Student: The target is an AbrB/MazE/SpoVT family DNA-binding domain-containing protein: MTGEIIGMEDMMAIYEVTDRFEIDRETISVPLEKAGDGSVTANEDGSIEIVAPVSMPIRDWQPTLEDGIQGLGFSLGDDGEPWD

The starting design is a 94-residue minibinder: SLQVAHDLDAVRRALEEVDEGGGAEVFDNIVLNIEQIVRENPHLAAPEVLRREADLKRRIRKYRREGGPTNEQKAELVKDIQDLVDLLLKIHNQ

Backbone model:
């Protein structure tokens, strides 16, 4: 059973969030197949894996993505409140 | 074996969207996914595969520094990635 495939709109929606944390897009890996409710995890090499959800549209998932990135210890950049 | 063909089909579909307007970062993500397929399937890690992966990564990084690939550069990347997918399928089916 194959899930939906990541498209241009999905990648841009993900980058809209990750750019707010000033995360280098080169350090972000997005599996081409969407899965479940999505996930945000840190790899051993310092890169971030972002699995897009099948369960909801990517733009509805952006707040969950933001929370996941904050859970990894990243802080919002210029557009957000400073985090110590 | 069916999983490799499935995963490579996902690469082909992602390329269709890049060909319609993607930038360097989308190509980079596609190559990262190919590298993951090869890591999960060591029999695919032929020297020519590894050389092509490295060449693609170097070119994409260069294009990103230059403000993104031109349309001609995008077409070359698409063709070279398609050729890599074909090579991977050939190796897989041996």
């Amino acid at each position: 059973m194959t899930g939906e495939i990541i498209g241009m709109e999905d990648m841009m929606a993900i980058y809209e969030v990750t750019d707010r944390f000033e995360i280098d897009r080169e350090t972000i890996s997005v599996p081409l197949e969407k899965a479940g409710d999505g996930s945000v995890t840190a790899n051993e090499d310092g890169s971030i894996e972002i699995v897009a959800p099948v369960s909801m549209p990517i733009r509805d998932w952006q707040p969950t993505l933001e929370d996941g990135i904050q859970g990894l210890g990243f802080s919002l950049g210029d557009d957000g409140e400073p985090w110590d | 074996s069916l999983q490799v063909a499935h995963d490579l089909d996902a690469v082909r579909r992602a390329l269709e969207e890049v060909d319609e307007g993607g930038g360097a970062e989308v190509f980079d993500n596609i190559v990262l996914n190919i590298e993951q397929i090869v890591r999960e399937n060591p029999h695919l890690a032929a020297p020519e595969v590894l050389r092509r992966e490295a060449d693609l990564k170097r070119r994409i990084r260069k294009y990103r520094r230059e403000g993104g690939p031109t349309n001609e550069q995008k077409a070359e990347l698409v063709k070279d990635i398609q050729d890599l997918v074909d090579l991977l399928l050939k190796i897989h089916n041996q």

Where do they meet?

Tutor: Binder helices 1 and 2 face the target's Met8, Met11 and Tyr15, its charged Arg25 and Glu26, and its loop from Ile28 to Glu33. All structures and binding effects here are computed predictions, not measurements.

Student: Binder Val11 rests on target Leu32, and binder Val26 on target Met8 and Met11. Could Val11 to Phe with Val26 to Ile boost predicted binding?

Tutor: No, the pair is predicted to reduce binding sharply, and no reliable complex emerges. A larger side chain may crowd the interface, but the two edits cannot be separated.

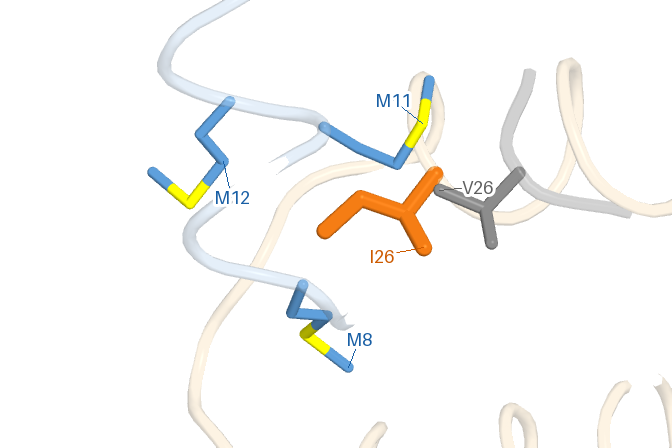
Val26 to Ile beside target Met8, Met11 and Met12, with the old side chain gray, the new one orange and target residues blue. These views use one predicted model apiece and draw its polar contacts as dashes; the text follows the consensus of the predictions, so the two can differ.

Student: Binder Leu88, in helix 4, makes no consistent target contact. What is your best estimate for Leu88 to Ile?

Tutor: It preserves binding, by this estimate. Isoleucine is chemically similar and also stays off the target.

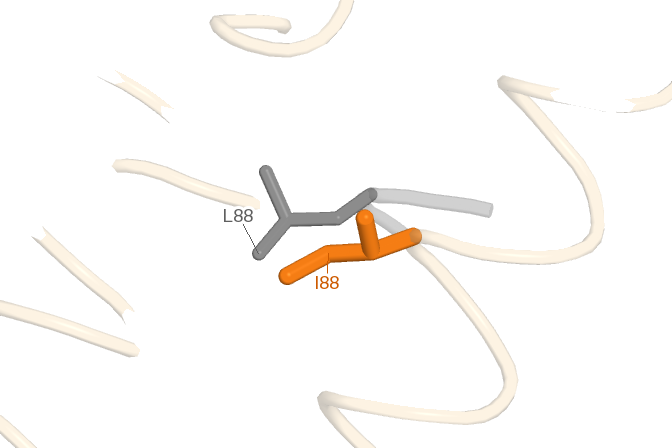
Leu88 to Ile, with no target residue close enough to draw.

Student: Binder Glu25, in helix 2, lies against target Tyr15 and forms a salt bridge with target Arg25. Is binding preserved, improved or reduced following Glu25 to Met?

Tutor: Preserved, in the prediction. Methionine touches target Met11 and Tyr15, so hydrophobic packing may offset the lost salt bridge.

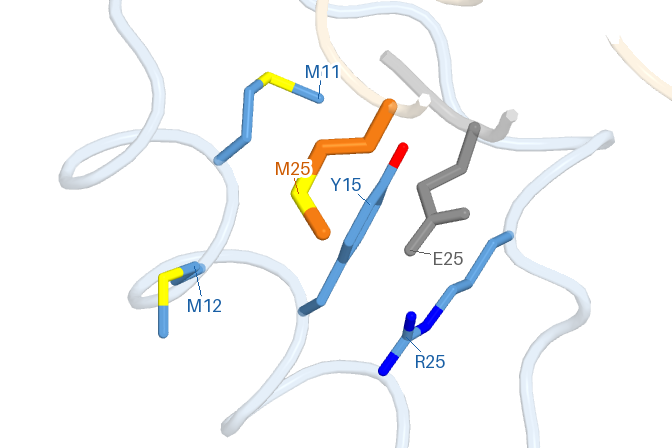
Glu25 to Met among target Met11, Met12, Tyr15 and Arg25.

Student: Binder Leu32 only grazes target Ile28. Choose a label for Leu32 to Lys with Glu25 to Gln: beneficial, detrimental or neutral.

Tutor: Neutral, as modelled. Glutamine keeps the packing on target Tyr15 and Arg25 without the salt bridge, while lysine hydrogen-bonds to the backbone of target Glu26 and Ile28. The changes may cancel, or both may matter little.

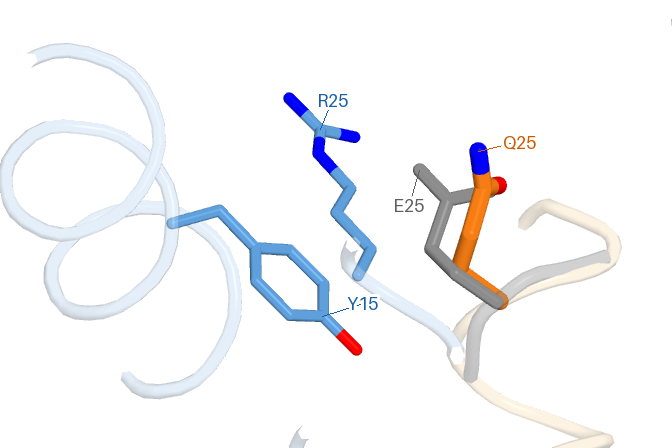
Glu25 to Gln beside target Tyr15 and Arg25.

Student: Binder Gly22, in a loop, just brushes target Met8. How would Gly22 to Ile fare against the running best?

Tutor: It is expected to be on par. Isoleucine settles against that methionine, but the added contact brings no clear gain.

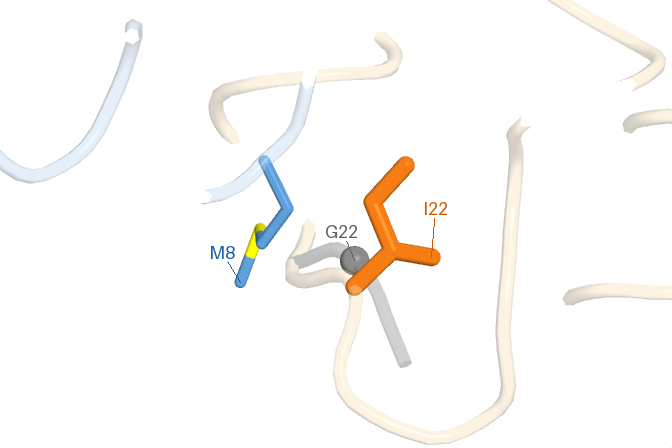
Gly22 to Ile beside target Met8.

Student: In helix 1, binder Ala14 touches target Leu32, and binder Glu17 skims target Ile6, Gly7 and Met8. Could Ala14 to Ile with Glu17 to Leu boost predicted binding?

Tutor: No, predicted binding falls, and the mutant's placement is uncertain. Isoleucine may be too bulky for alanine's space, though this pair cannot establish that.

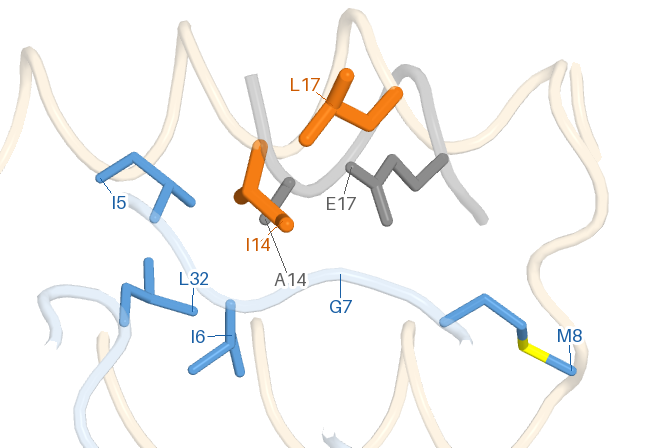
Ala14 to Ile and Glu17 to Leu near target Ile5, Ile6, Gly7, Met8 and Leu32.

Student: Binder Asn33 hydrogen-bonds to the backbone of target Val30 and Leu32, and lies against target Pro31 and Leu32. Your estimate for Asn33 to Met with Glu25 to Gln?

Tutor: It weakens binding greatly, by this estimate, leaving no dependable pose. Glutamine was tolerated in an earlier mutant, so suspicion falls on methionine, which cannot reproduce asparagine's hydrogen bonds.

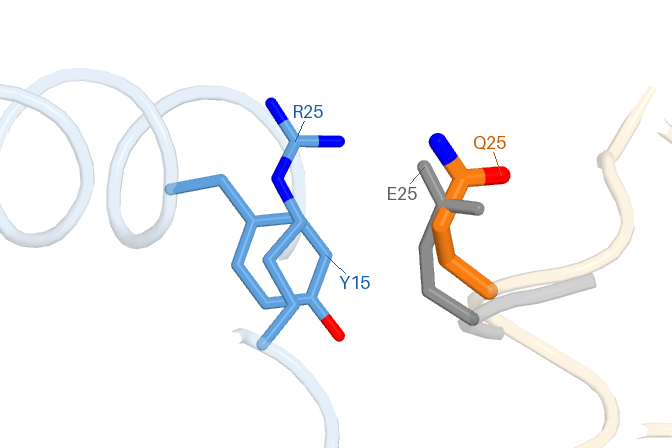
Glu25 to Gln, laid onto the earlier design's pose, beside target Tyr15 and Arg25.

Student: Binder Asn29 touches target Met11 and Val30, hydrogen-bonding to the latter's backbone. Is binding preserved, improved or reduced following Asn29 to Tyr?

Tutor: Reduced, the prediction says, with no clear docking position. The ring probably cannot fit and bond where the small amide does.

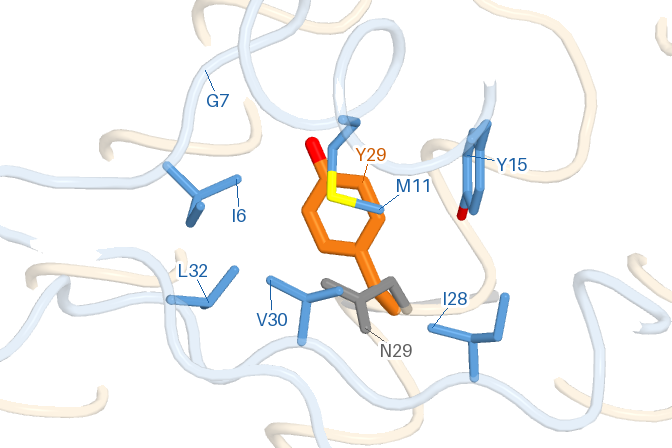
Asn29 to Tyr, laid onto the earlier design's pose, near target Met11, Val30 and Leu32.

Student: Back to binder Val26, against target Met8 and Met11. Is Val26 to Tyr beneficial, detrimental or neutral?

Tutor: Beneficial, as computed, and it becomes the running best. Tyrosine keeps both methionine contacts, adds target Gly7 and hydrogen-bonds to the backbone of target Ile6. A ring with a polar tip seems to suit this hydrophobic patch edged by exposed backbone.

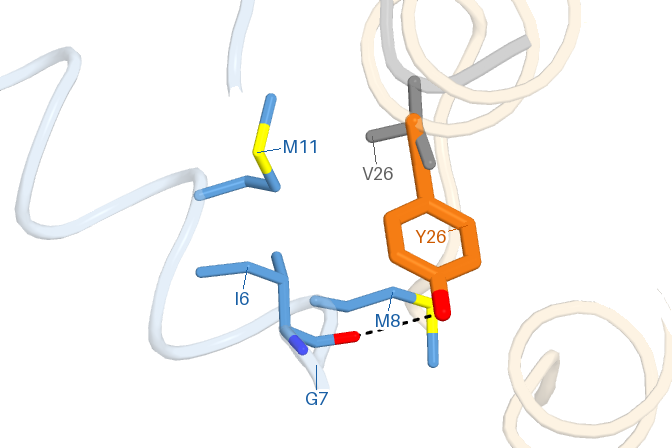
Val26 to Tyr with target Ile6, Gly7, Met8 and Met11.

Student: Were that binder to carry Glu25 to Val, at the position facing target Tyr15 and Arg25, how would it fare?

Tutor: It is expected to fare far worse. Valine touches only the tyrosine, and binder Arg64 loses a salt bridge with target Glu26. Methionine and glutamine dropped the charge without evident cost, so valine's short, branched shape, which suits helices poorly, is the likelier cause.

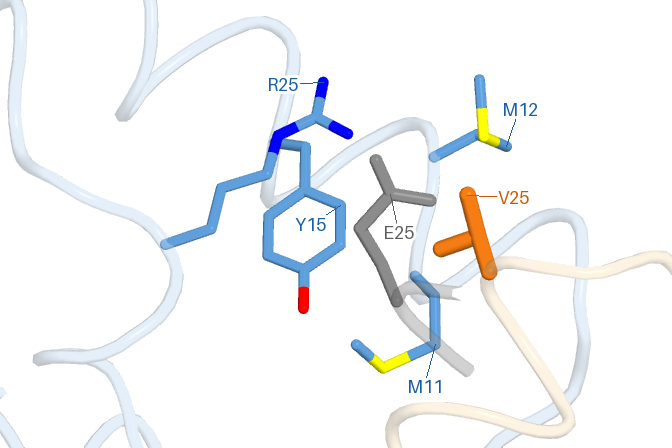
Glu25 to Val among target Met11, Met12, Tyr15 and Arg25.

Student: Could binder Ala14 to Glu, at the contact with target Leu32, boost predicted binding?

Tutor: No, it is predicted to reduce binding severely, and it yields no trustworthy complex. A longer, charged side chain presumably fits badly in this close hydrophobic contact.

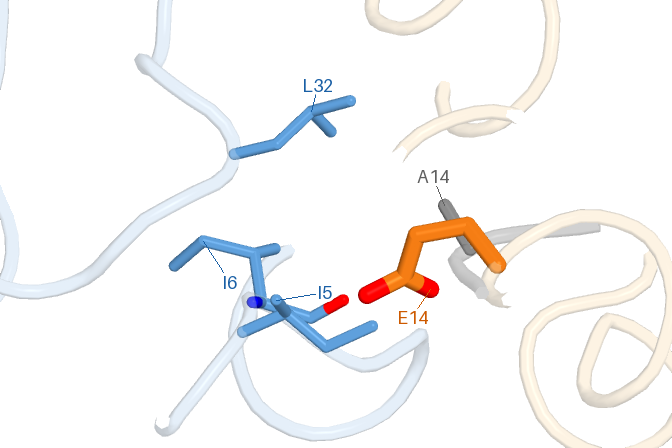
Ala14 to Glu, laid onto the earlier design's pose, near target Ile5, Ile6 and Leu32.

Student: Neither the binder's loop Gly23 nor its helix 2 Gln36 consistently touches the target. Your estimate for Gly23 to Trp with Gln36 to Lys?

Tutor: It strengthens binding, by this estimate, and both edits carry forward. Tryptophan covers target Met8, Met11 and Met12, whose flexible side chains suit an aromatic face. Lysine forms a salt bridge with target Glu49. Either or both could supply the gain.

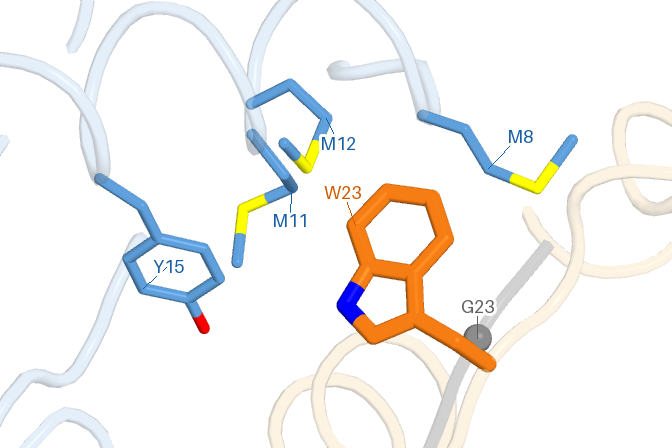
Gly23 to Trp with target Met8, Met11, Met12 and Tyr15.

Student: Binder Asp28, in helix 2, also lacks a regular target partner. Is binding preserved, improved or reduced following Asp28 to Phe?

Tutor: Improved, in the prediction, giving a new running best. Phenylalanine lies against target Glu26, which binder Arg61 now touches too. Added packing and the removal of a negative charge near that glutamate may both help.

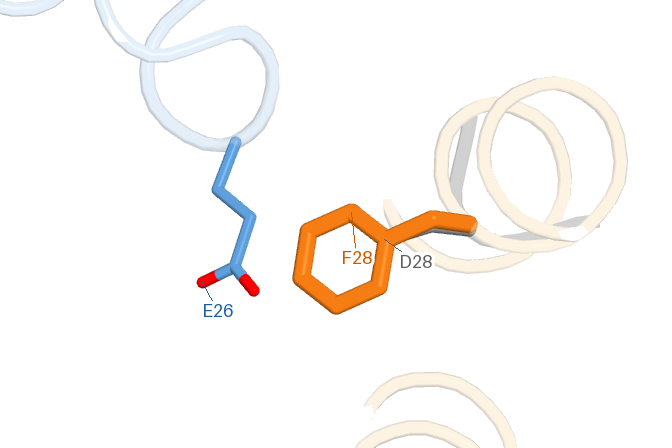
Asp28 to Phe beside target Glu26.

Student: Binder Tyr26 and Asn29 bond to the target backbone at Ile6 and Val30, respectively. Which label fits Tyr26 to Met with Asn29 to Tyr?

Tutor: Strongly detrimental, as modelled. Methionine touches target Gly7 and Met8, and tyrosine touches target Ile6, Met11 and Leu32, but both hydrogen bonds vanish. Binder Trp23, Lys36 and Arg61 also lose their respective contacts with target Met11, Glu49 and Glu26. Packing alone apparently cannot hold the same fit.

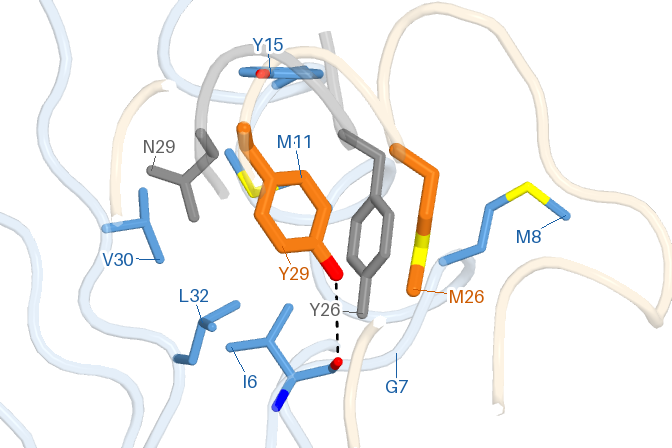
Tyr26 to Met and Asn29 to Tyr near target Ile6, Met8, Met11, Val30 and Leu32.

Student: Binder Arg13, in helix 1, touches target Ile5, bonds to the backbone of target Gly3 and pairs with target Glu33. How would Arg13 to Ser fare?

Tutor: On par with the running best, as modelled. Serine keeps only the Ile5 contact. Binder Tyr26 loses its hydrogen bond, while binder Arg64 gains a possibly compensating salt bridge with target Asp24.

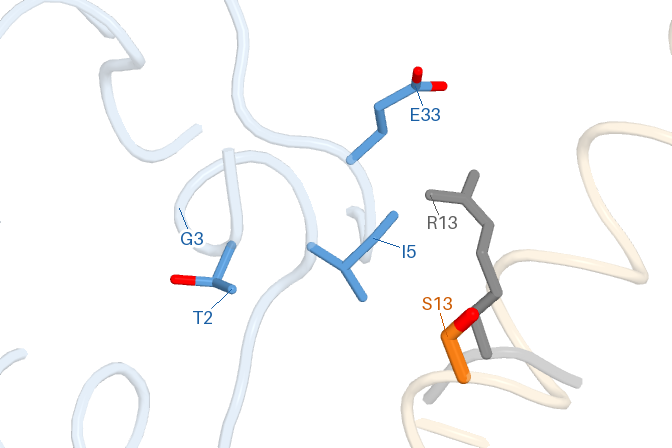
Arg13 to Ser with target Thr2, Gly3, Ile5 and Glu33.

Student: Could Arg13 to Met, replacing the same arginine, boost predicted binding?

Tutor: No, binding is expected to stay level. Methionine also keeps only target Ile5, with the same exchange of bonds elsewhere, and binder Arg64 stops packing against target Glu26. The polar contacts of binder Arg13 seem dispensable.

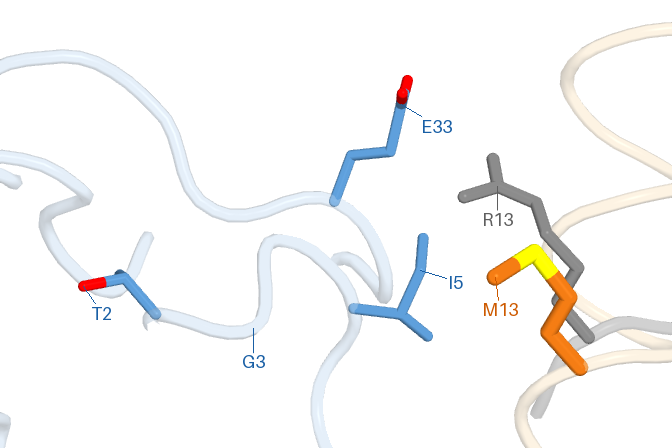
Arg13 to Met with target Thr2, Gly3, Ile5 and Glu33.

Student: What is your estimate for binder Asn29 to Asp, against target Met11 and Val30?

Tutor: It weakens binding, by this estimate. The packing and backbone hydrogen bond persist, so the contacts don't explain it. Burying a negative charge may be the cost.

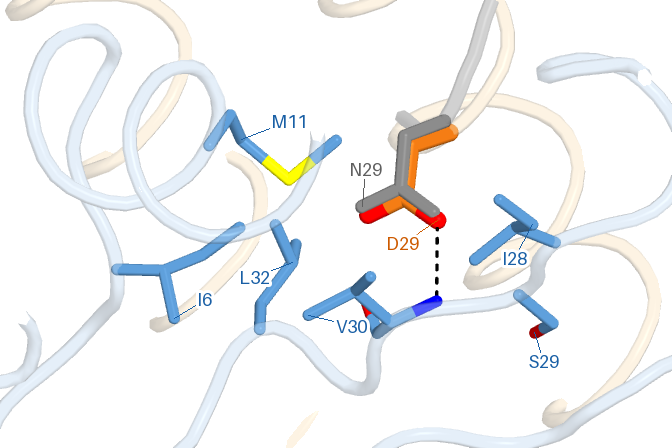
Asn29 to Asp near target Met11, Ile28, Ser29 and Val30.

Student: Binder Glu17 still only skims target Ile6, Gly7 and Met8. Is binding preserved, improved or reduced following Glu17 to Leu alone?

Tutor: Preserved, as predicted, so the edit is not kept. Leucine reaches target Ile5. Its harmlessness here points to Ala14 to Ile as the problem in the earlier pair, although the surrounding design has changed.

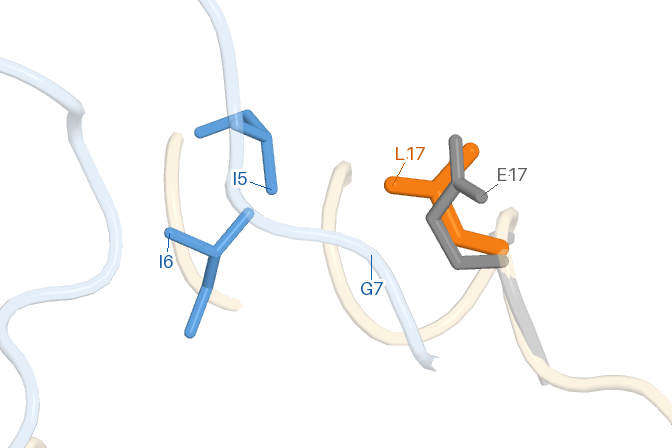
Glu17 to Leu with target Ile5, Ile6 and Gly7.

Student: Choose a label for Glu17 to Leu with Gly22 to Thr, where the binder's glycine brushes target Met8.

Tutor: Beneficial, as computed, and both edits stay. Leucine meets target Ile5, while threonine hardly touches target Met8. Binder Ala10 gains contact with target Glu33, and binder Trp23 loses target Met11 and Tyr15. Since leucine alone was neutral, threonine appears to matter, by itself or in combination, but the contacts don't show why.

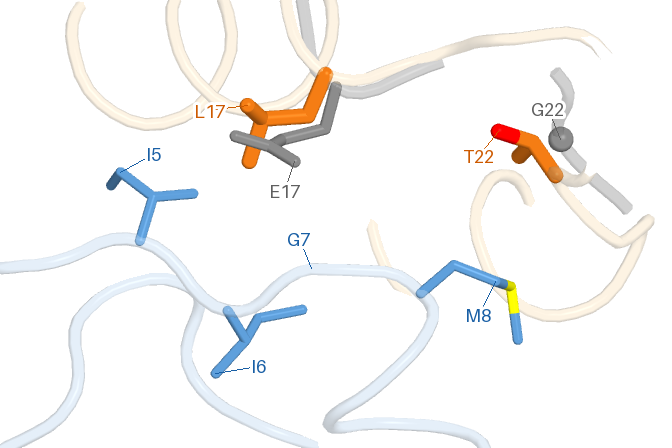
Glu17 to Leu and Gly22 to Thr with target Ile5, Ile6, Gly7 and Met8.

Student: Which design is best overall?

Tutor: That last mutant, predicted to bind far better than the start: SLQVAHDLDAVRRALELVDEGTWAEYFFNIVLNIEKIVRENPHLAAPEVLRREADLKRRIRKYRREGGPTNEQKAELVKDIQDLVDLLLKIHNQ

It carries Glu17 to Leu, Gly22 to Thr, Gly23 to Trp, Val26 to Tyr, Asp28 to Phe and Gln36 to Lys.

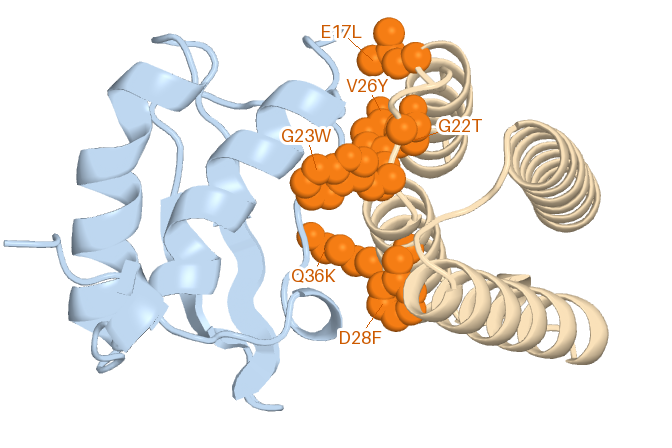
The final complex, with the target pale blue, the binder pale orange and side chains that differ from the start as orange spheres.

Student: So what does this target want from a binder?

Tutor: The predictions favor small, neutral amides at binder positions 29 and 33, bonding to the target backbone at Val30 and Leu32. They favor aromatics around the target's methionines, namely binder Tyr26, which also reaches backbone, and possibly Trp23. Near target Glu26 they prefer phenylalanine to aspartate at binder position 28, and binder Lys36 may help by pairing with target Glu49. Binder Leu17 and Thr22 are supported as a pair, while position 13 is tolerant.

They also favor keeping binder Ala14, and probably Val11, small and nonpolar against target Leu32, with a longer side chain such as glutamate, glutamine or methionine at binder position 25. The binder edits they argue against are charge or bulk at 14, valine at 25, tyrosine or aspartate at 29, and probably loss of the amide at 33.